Scientist: How does an antibody grip a surface where small greasy patches lie among charged side chains? Burying a charge without a partner is costly, and this site on the TadE-like protein of Actinopolymorpha pittospori has charges across both a helix and the neighbouring strands.

The target is: MVTLGMVWVVTAMTLQARCADAARDTARALARGESVLDSEADGRRSAPPGAHIAVGRGGGVATVEVRVDARPAWPVLAHLPPVTVSGRAVVALEPGTP

The starting Fv is: VH: QVQLQESGPGLVKPSETLSLTCTVSGGSISSRDYSWGWIRQPPGKGLEWIGSISYSGITSYNPSLKSRVTISVDTSKNQFSLKMNSMTAADTAVYYCARIRVYGDGSSDYSYQKLFDYWGQGTLVTVSS VL: QSALTQPPSVSGAPGQRVAISCTGSSANDGINFGVHWYQQLPRTAPKLLIYGGNKRPSGVPDRFSGSQSGTSASLVITGLQPEDEADYFCQSFDFSLFAEVFGTGTKVTVL

In silico complex, binder last:
């Protein structure tokens, strides 16, 4: 039980790192001038399964946030509520970027 | 011109799963320019976004509904679908499908926003024992 | 759920000006990314009316206009016509809720 709990914590940390990577990958694609939908697709490669990618723009920056609800894979722990993990990236946009 | 049409049962029993399909005509569901979404409106009330799916298969769901919702696409039929589990009376609503486009010309602070530019006519789903 | 607040109703006589507010909370970053407006005529689907805060799609009369500042947006109808009697909803993305959100809706009545 304690060992499974520790493995679950490490798993949640790994998922958060993947969300952060996906947010940065999406933001980097936006900075290269890719469309929002293409940028989301690029970030999806780094994202955990079932993650949601959101992109918004205001004040000269784009904000990307990636969130996933995660549950333990083990049946004995599967009744626990999901843990929401997220990653966020902000990128400055050049004037006239499509 | 793109047109969207919802289809599915109008009556669902409590605790059962709603399954709706939106057929897209006048355009391709695989176009890289668009995402596809579901919105609902309880009678006499406002609009609630349920979720969306992009051309690349990326889904986004309203967190208040996320545990019960699955959106999928069938490119061979030019359709996308909504499944919603564990229906209750609170889920009685008109369900709309809609095309999502990203607003942006790159010159303003509002360039990367999603909007629903074409809507289906809606289908009433009643949840009743 | 709705993070965007609108008055429940507004009214005016034909030819008059009416305005509809759409107010987000200070935590609602979505308003700052722009607001879209939808018109819903009785017993019909919503239709896009204003996007990006102030832009009209083809086919929308120029008596409809929009603006936004801070956490607020406004839809203005000048020269009010009987066919403008409908429900109006604002929409934006709310990063705090992580959801597309619609306003609470405003019924416009033409007297």
């Amino acid at each position: 039980m304690v060992t499974l709990g520790m493995v679950w914590v490490v798993t949640a940390m790994t998922l958060q790192a993947r969300c952060a990577d996906a947010a940065r990958d999406t933001a980097r694609a936006l900075a290269r001038g890719e469309s929002v939908l293409d940028s989301e697709a690029d970030g999806r490669r780094s994202a955990p399964p079932g993650a949601h990618i959101a992109v918004g723009r205001g004040g000269g920056v784009a904000t990307v946030e990636v969130r996933v609800d995660a549950r333990p894979a083990w049946p004995v722990l599967a009744h626990l509520p999901p843990v929401t993990v997220s990653g966020r990236a902000v990128v400055a946009l050049e004037p006239g970027t499509p | 011109q793109v047109q969207l049409q919802e289809s599915g049962p109008g009556l669902v029993k409590p605790s059962e799963t709603l399954s709706l399909t939106c057929t897209v005509s006048g355009g391709s569901i695989s176009s890289r320019d668009y995402s596809w979404g579901w919105i609902r409106q309880p009678p006499g009330k406002g609009l609630e976004w349920i979720g969306s799916i992009s051309y690349s298969g990326i889904t986004s769901y309203n967190p208040s509904l996320k545990s019960r919702v699955t959106i999928s696409v069938d490119t061979s039929k030019n359709q996308f679908s909504l499944k919603m589990n564990s229906m209750t009376a609170a889920d009685t609503a008109v369900y709309y499908c809609a095309r999502i486009r990203v607003y942006g010309d790159g010159s303003s602070d509002y360039s990367y926003q999603k909007l629903f530019d074409y809507w289906g006519q809606g289908t009433l789903v009643t949840v009743s024992s | 759920q709705s993070a965007l607040t609108q008055p429940p109703s507004v009214s005016g006589a034909p030819g008059q000006r009416v305005a509809i507010s759409c107010t987000g909370s200070s935590a609602n970053d979505g308003i700052n990314f722009g607001v879209h407006w939808y018109q819903q005529l009785p017993r019909t689907a919503p239709k896009l009316l204003i996007y990006g805060g102030n832009k009209r799609p083809s086919g929308v009369p120029d008596r409809f206009s929009g603006s936004q500042s801070g956490t607020s947006a406004s839809l203005v109808i000048t020269g009010l016509q009987p066919e403008d009697e409908a429900d109006y909803f604002c929409q934006s993305f709310d990063f705090s809720l992580f959801a597309e959100v619609f306003g609470t809706g405003t019924k416009v009545t033409v007297l």

Colleague: The structures here are computed, so every binding outcome is a prediction, not a measurement. Binder residues carry HC or LC for heavy or light chain, and unlabelled residues are the target's. Numbering is sequential along each chain, and each candidate is built on and compared with the incumbent, the best design so far.

Scientist: Take HC Tyr55 to Ile with HC Ser56 to Leu. The tyrosine rests on Leu37 and hydrogen-bonds to Asp38, while the serine grazes Ala41.

Colleague: That candidate is less likely to bind, by the model, and has no reliable pose. Isoleucine cannot supply the hydrogen bond, which may contribute.

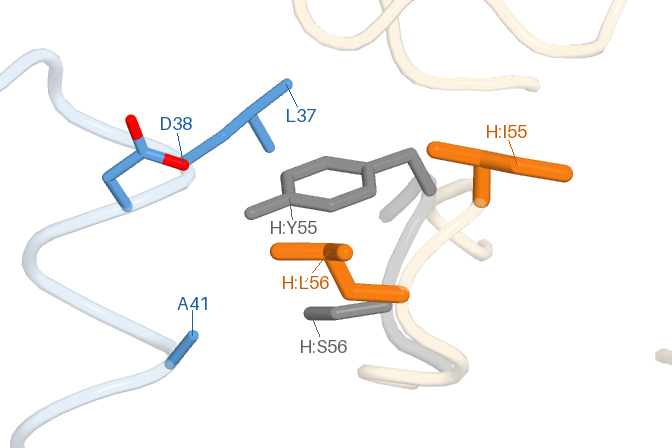
HC Tyr55 to Ile and HC Ser56 to Leu near Leu37, Asp38 and Ala41, with old side chains gray, new ones orange and target residues blue. Here and below, any dashes link polar atoms that lie close in one sampled model; only those that persist from model to model count as bonds in the text.

Scientist: And HC Ile58 to Glu with LC Leu97 to Trp? The isoleucine lies against Glu40 and Arg44; the leucine has no consistent contact.

Colleague: Predicted binding is less likely, with placement uncertain. The new carboxylate might repel Glu40.

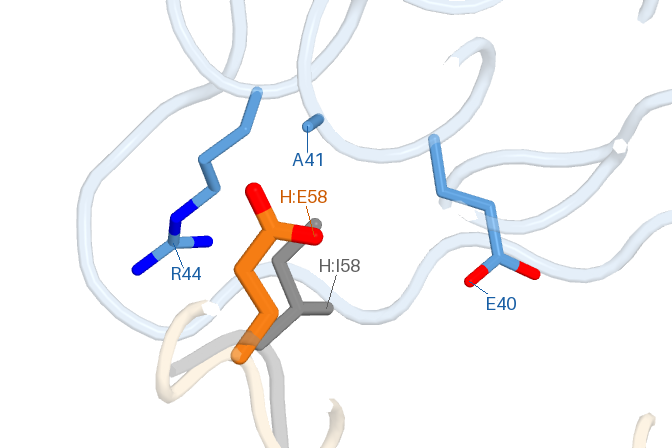
HC Ile58 to Glu near Glu40, Ala41 and Arg44.

Scientist: What about HC Ser60 to Tyr, HC Asp109 to Asn and HC Tyr112 to Glu? The serine brushes His52 and Ile53, and the aspartate brushes Arg57. The tyrosine covers Val36, Arg57, Leu93 and Pro98, hydrogen-bonding to Pro98's backbone.

Colleague: The model makes this more likely to bind, so all three mutations carry forward. HC Tyr60 hydrogen-bonds to Glu40 and rests against it, His52 and Ile53. HC Glu112 forms a salt bridge with Arg57, HC Asn109 has no lasting contact, and HC Lys66 leaves His52. Partnering two target charges plausibly helps, though no mutation is isolated.

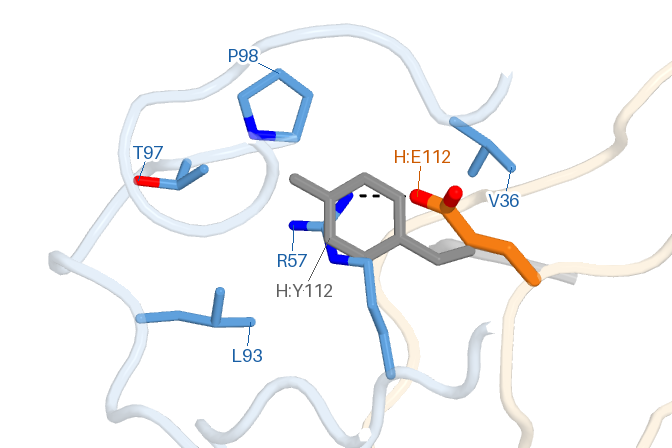
HC Tyr112 to Glu near Val36, Arg57, Leu93 and Pro98.

Scientist: Consider HC Val102 to Ala, HC Tyr110 to Trp and LC Phe93 to Tyr. The valine touches Val36 and Leu37, the tyrosine grazes Arg57, and the phenylalanine meets His52 and Ala54.

Colleague: Binding becomes far less likely in the model, with no dependable pose. Alanine may leave the helix's greasy patch poorly covered.

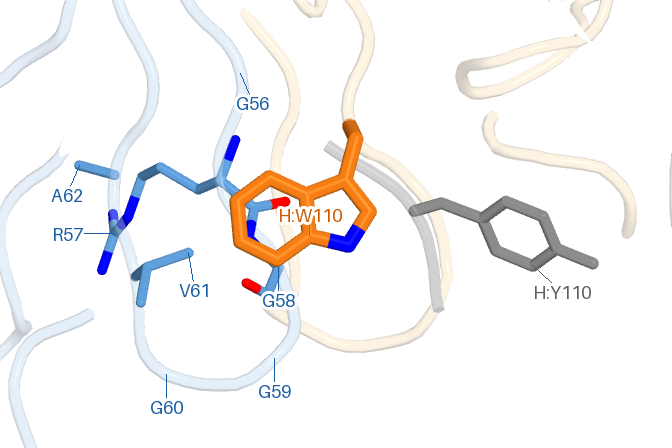
HC Tyr110 to Trp near Gly56, Arg57 and Gly58.

Scientist: What of HC Arg32 to Pro with HC Tyr60 to Arg? The arginine pairs with Asp38, and the tyrosine holds Glu40, His52 and Ile53.

Colleague: It is computed to be far less likely to bind, and its position is unresolved. Proline cannot keep the salt bridge, and arginine may replace the ring poorly.

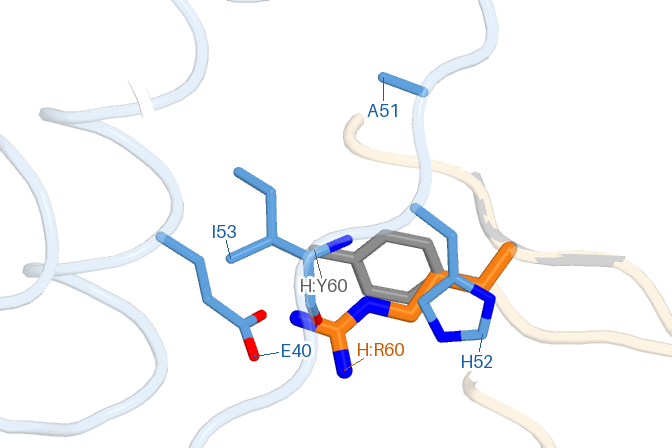
HC Tyr60 to Arg near Glu40, His52 and Ile53.

Scientist: And HC Tyr55 to Phe with HC Ser111 to Gln? The tyrosine engages Leu37 and Asp38; the serine sits against Gly56 and Arg57.

Colleague: Far less likely to bind, by the model, again without a reliable pose. Phenylalanine lacks the hydroxyl for Asp38, but crowding by glutamine could also matter.

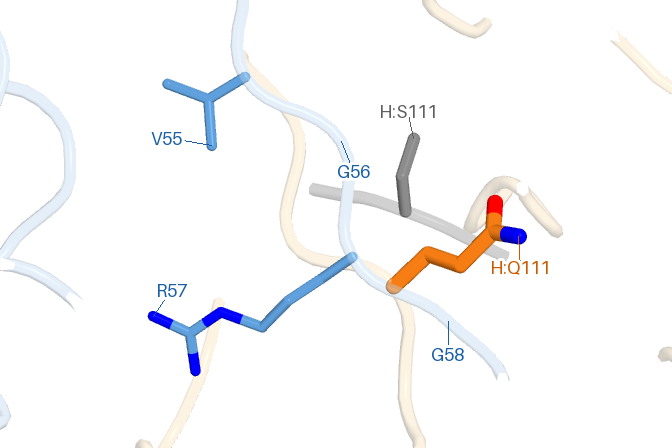
HC Ser111 to Gln near Gly56 and Arg57.

Scientist: How about HC Ile58 to Trp with HC Glu112 to Gln? The isoleucine contacts Glu40, Ala41 and Arg44, and the glutamate pairs with Arg57.

Colleague: This candidate is predicted more likely to bind and becomes the incumbent. HC Trp58 spans Arg44, Ala47 and Ala51, hydrogen-bonding to Ala51's backbone, while HC Ser56's backbone bonds to Arg44. HC Gln112 still lies against Arg57, so that salt bridge seems dispensable here.

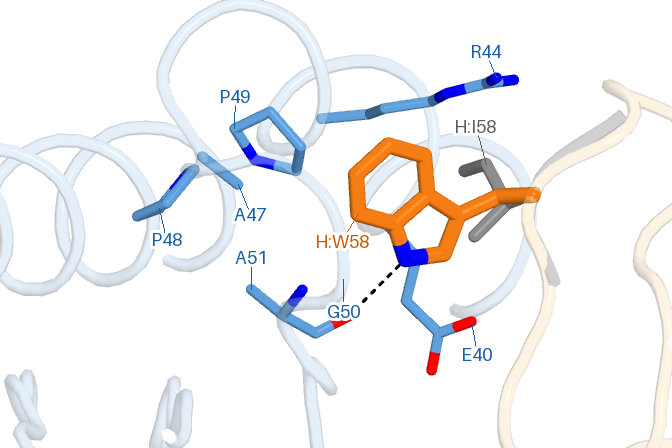
HC Ile58 to Trp near Arg44, Ala47 and Ala51.

Scientist: Take HC Ser35 to Arg with LC Phe33 to Leu. The serine skims Leu37, and the phenylalanine covers Gly56.

Colleague: The model finds binding much less likely and cannot place the antibody confidently. Arginine may crowd Leu37, or leucine may cover the glycine less well than a flat ring.

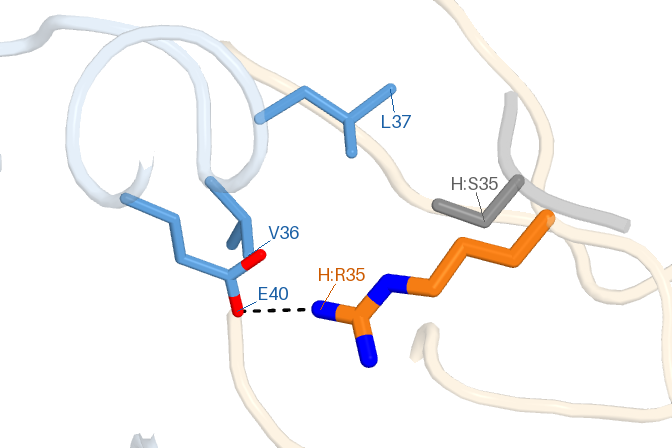
HC Ser35 to Arg near Val36, Leu37 and Glu40.

Scientist: What about HC Asp33 to Asn, HC Thr59 to Leu and HC Ser111 to Thr? The first two graze Leu37 and Ala51 respectively; the serine touches Arg57 and hydrogen-bonds to its backbone.

Colleague: Modelled binding is less likely. The antibody shifts, HC Thr111 meets Gly56 without that bond, and the other two remain marginal. Contacts form with Ala41, Arg44 and Ile53, but HC Trp49, HC Tyr60 and LC Phe93 leave His52, which may outweigh those gains.

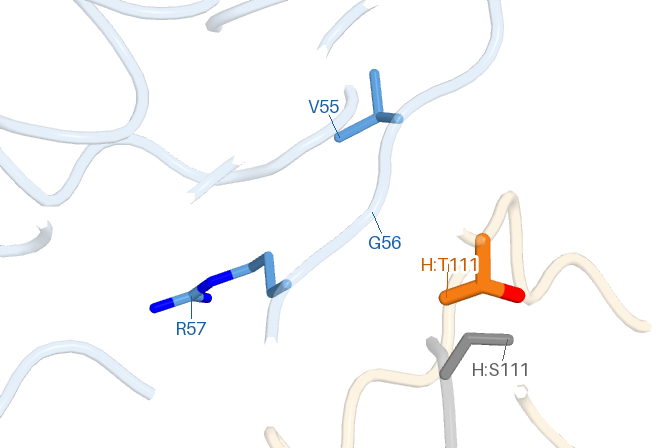
HC Ser111 to Thr near Val55, Gly56 and Arg57.

Scientist: And HC Asn109 to Thr with LC Phe93 to Trp? The asparagine brushes Gly58 and Gly59; the phenylalanine rests on His52 and Ala54.

Colleague: That is far less likely to bind, the model says. In a shifted pose, HC Thr109 stays peripheral and LC Trp93 only grazes Ala54. HC Trp49 loses His52, and LC Ser96 its backbone bond to Arg67. The larger ring may not fit.

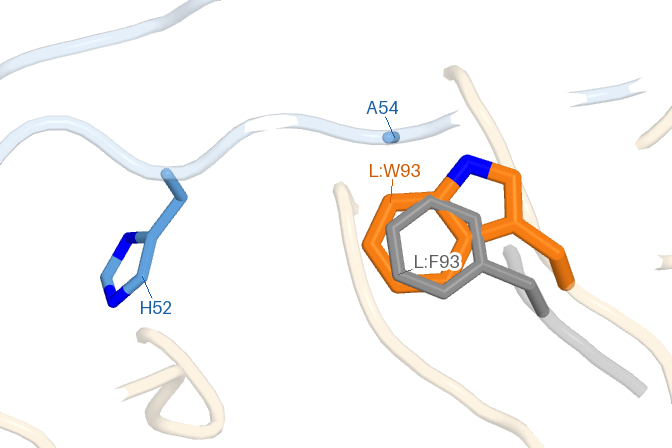
LC Phe93 to Trp near His52 and Ala54.

Scientist: Consider HC Trp58 to Ile with HC Asn109 to Asp, both reversions. The tryptophan contacts Arg44, Ala47 and Ala51, and the asparagine skims Gly58 and Gly59.

Colleague: Binding is more likely by the model, making this the incumbent. HC Ile58 touches Arg44, and HC Asp109 grazes Arg57. Hydrogen bonds form between the backbones of HC Gly106 and Gly96, and from HC Gln112 to Pro98's backbone. Better seating of that heavy-chain loop may explain the gain, but neither reversion can be credited alone.

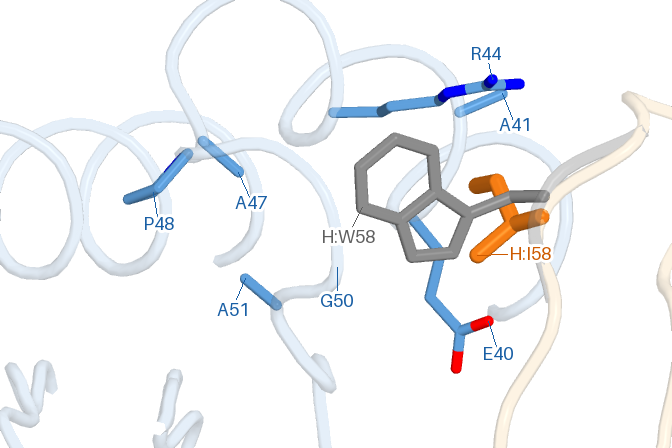
HC Trp58 to Ile near Arg44, Ala47 and Ala51.

Scientist: What of HC Tyr60 to His with HC Ser107 to Asn? The tyrosine bonds to Glu40 and touches His52; the serine brushes Gly96.

Colleague: Predicted binding is much less likely. HC His60 keeps only His52, and HC Asn107 skims Arg57 and Gly58. The antibody moves, losing both new loop bonds and HC Lys114's salt bridge to Glu40. Histidine may be too short to reach Glu40.

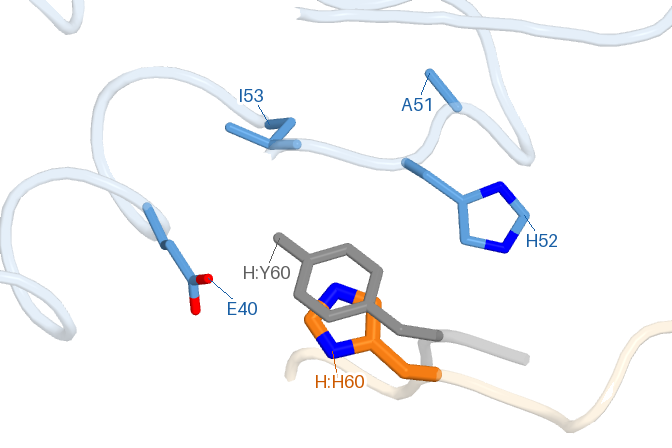
HC Tyr60 to His near Glu40, His52 and Ile53.

Scientist: Take HC Tyr55 to Arg, HC Tyr60 to Glu and HC Val102 to Glu. The first contacts Leu37 and Asp38, the second Glu40 and His52, the third Val36.

Colleague: The model leaves this far less likely to bind, with no trustworthy pose. Charges beside greasy residues, and an acid facing Glu40, are plausible liabilities.

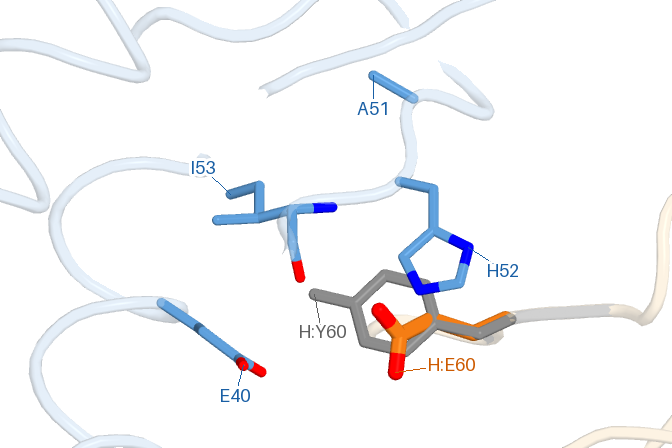
HC Tyr60 to Glu near Glu40, His52 and Ile53.

Scientist: And HC Tyr55 to Val with HC Ser56 to Ala? The tyrosine holds Leu37 and Asp38, and the serine's backbone bonds to Arg44.

Colleague: Much less likely to bind, by the model. Neither replacement keeps a steady contact. HC Tyr60 gains a bond to Arg44 as the pose changes, but HC Arg32's salt bridge and both loop bonds go. Valine probably lacks the reach to anchor the helix.

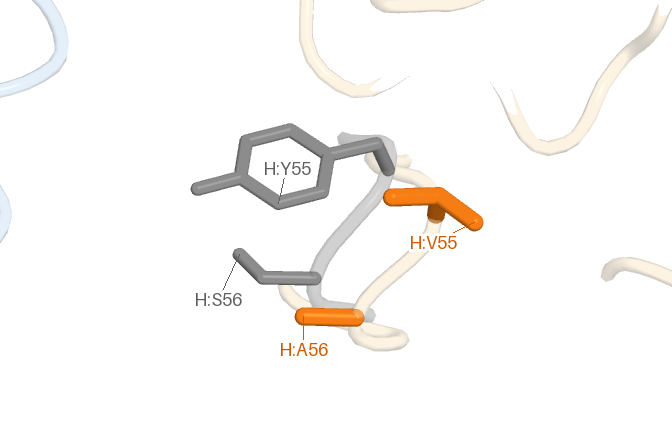
HC Tyr55 to Val and HC Ser56 to Ala, with no target residue close enough to draw.

Scientist: How about HC Ser35 to Leu with HC Ile58 to Asn? The serine grazes Leu37; the isoleucine leans on Arg44.

Colleague: Binding is computed to be far less likely. HC Leu35 meets Leu37, while HC Asn58 only brushes Ala41 and Arg44. The shifted antibody gains contacts with Arg44 and Arg57, but HC Tyr55 loses Leu37 and Asp38, and HC Tyr60 loses His52. The new contacts seem to displace better ones.

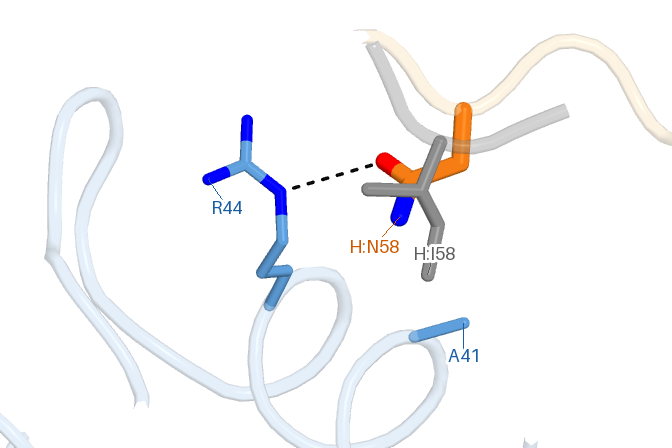
HC Ile58 to Asn near Ala41 and Arg44.

Scientist: Consider HC Ser35 to Ala, HC Gly57 to Leu and LC Phe98 to Tyr. The first two skim Leu37 and Arg44 respectively; the phenylalanine contacts His52, Ala54, Glu65 and Arg67.

Colleague: This is far less likely to bind in the model. LC Tyr98 retains only His52, neither heavy-chain replacement holds a contact, and both loop bonds disappear. The added hydroxyl may be hard to accommodate against the strands.

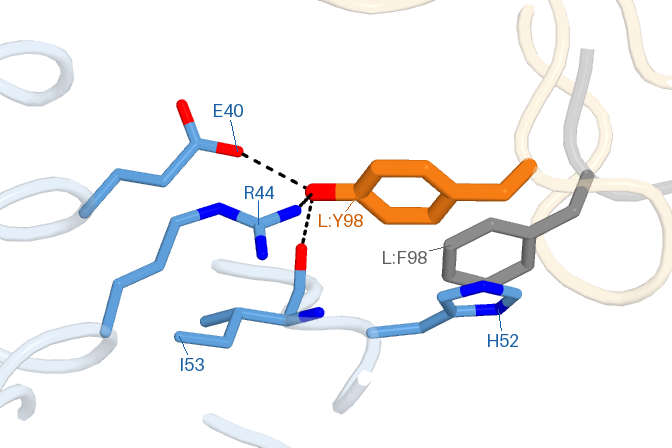
LC Phe98 to Tyr near Glu40, Arg44, His52 and Ile53.

Scientist: What about HC Gly57 to Phe, HC Tyr60 to Val and HC Ser111 to Gly? The glycine grazes Arg44, the tyrosine holds Glu40 and His52, and the serine brushes Arg57.

Colleague: The prediction makes binding much less likely. HC Phe57 finds no steady partner, HC Val60 keeps only His52, and HC Gly111 bonds to Arg57, backbone to backbone. HC Ile58 slides from Arg44 to Gly50, and HC Tyr55 leaves Leu37 and Asp38, suggesting a loosened hold on the helix.

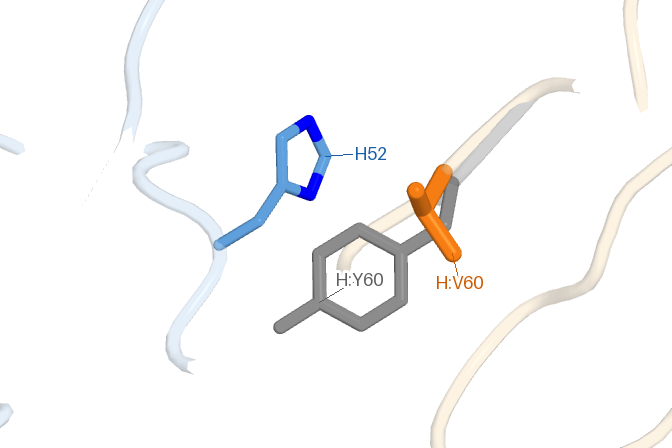
HC Tyr60 to Val near His52.

Scientist: And HC Val102 to Leu, LC Phe33 to Leu and LC Ser96 to Gly? The valine touches Val36, the phenylalanine covers Gly56 and Arg57, and the serine's backbone bonds to Arg67.

Colleague: By the model, it is far less likely to bind. No reliable pose emerges, so contacts cannot explain why.

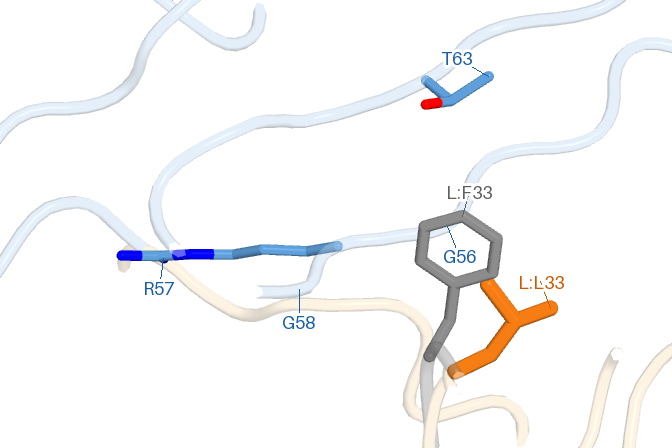
LC Phe33 to Leu near Gly56, Arg57 and Gly58.

Scientist: Which design is best overall?

Colleague: The incumbent with the two reversions. It differs from the start only by HC Ser60 to Tyr and HC Tyr112 to Gln, yet is predicted far more likely to bind, with moderate confidence in its interface.

Its sequence is: VH: QVQLQESGPGLVKPSETLSLTCTVSGGSISSRDYSWGWIRQPPGKGLEWIGSISYSGITYYNPSLKSRVTISVDTSKNQFSLKMNSMTAADTAVYYCARIRVYGDGSSDYSQQKLFDYWGQGTLVTVSS VL: QSALTQPPSVSGAPGQRVAISCTGSSANDGINFGVHWYQQLPRTAPKLLIYGGNKRPSGVPDRFSGSQSGTSASLVITGLQPEDEADYFCQSFDFSLFAEVFGTGTKVTVL

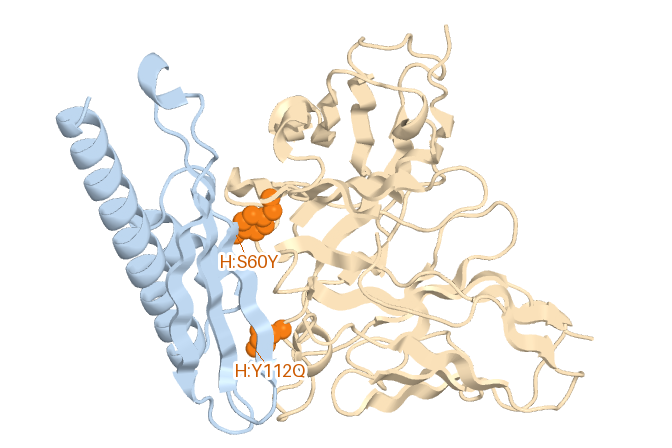
The final complex, with the target pale blue, the binder pale orange and side chains that differ from the start as orange spheres.

Scientist: So what does this target want from a binder?

Colleague: On the helix, the predictions favor tyrosines that both pack and hydrogen-bond to an acid: HC Tyr55 for Leu37 and Asp38, and HC Tyr60 for Glu40 and nearby His52. HC Arg32 and HC Lys114 balance those acids, while nonpolar HC Val102 and HC Ile58 meet Val36 and Arg44. Along the strands, they favor the plain rings of LC Phe33, LC Phe93, LC Phe95 and LC Phe98. Neutral HC Gln112 and the backbone of HC Gly106 secure the loop at Pro98 and Gly96.

Because the mutations come in groups, individual preferences remain inferences. Still, the predictions argue against replacing either tyrosine, putting acids opposite Glu40, altering the tested light-chain rings, or adding bulk at HC Ser35 and HC Gly57.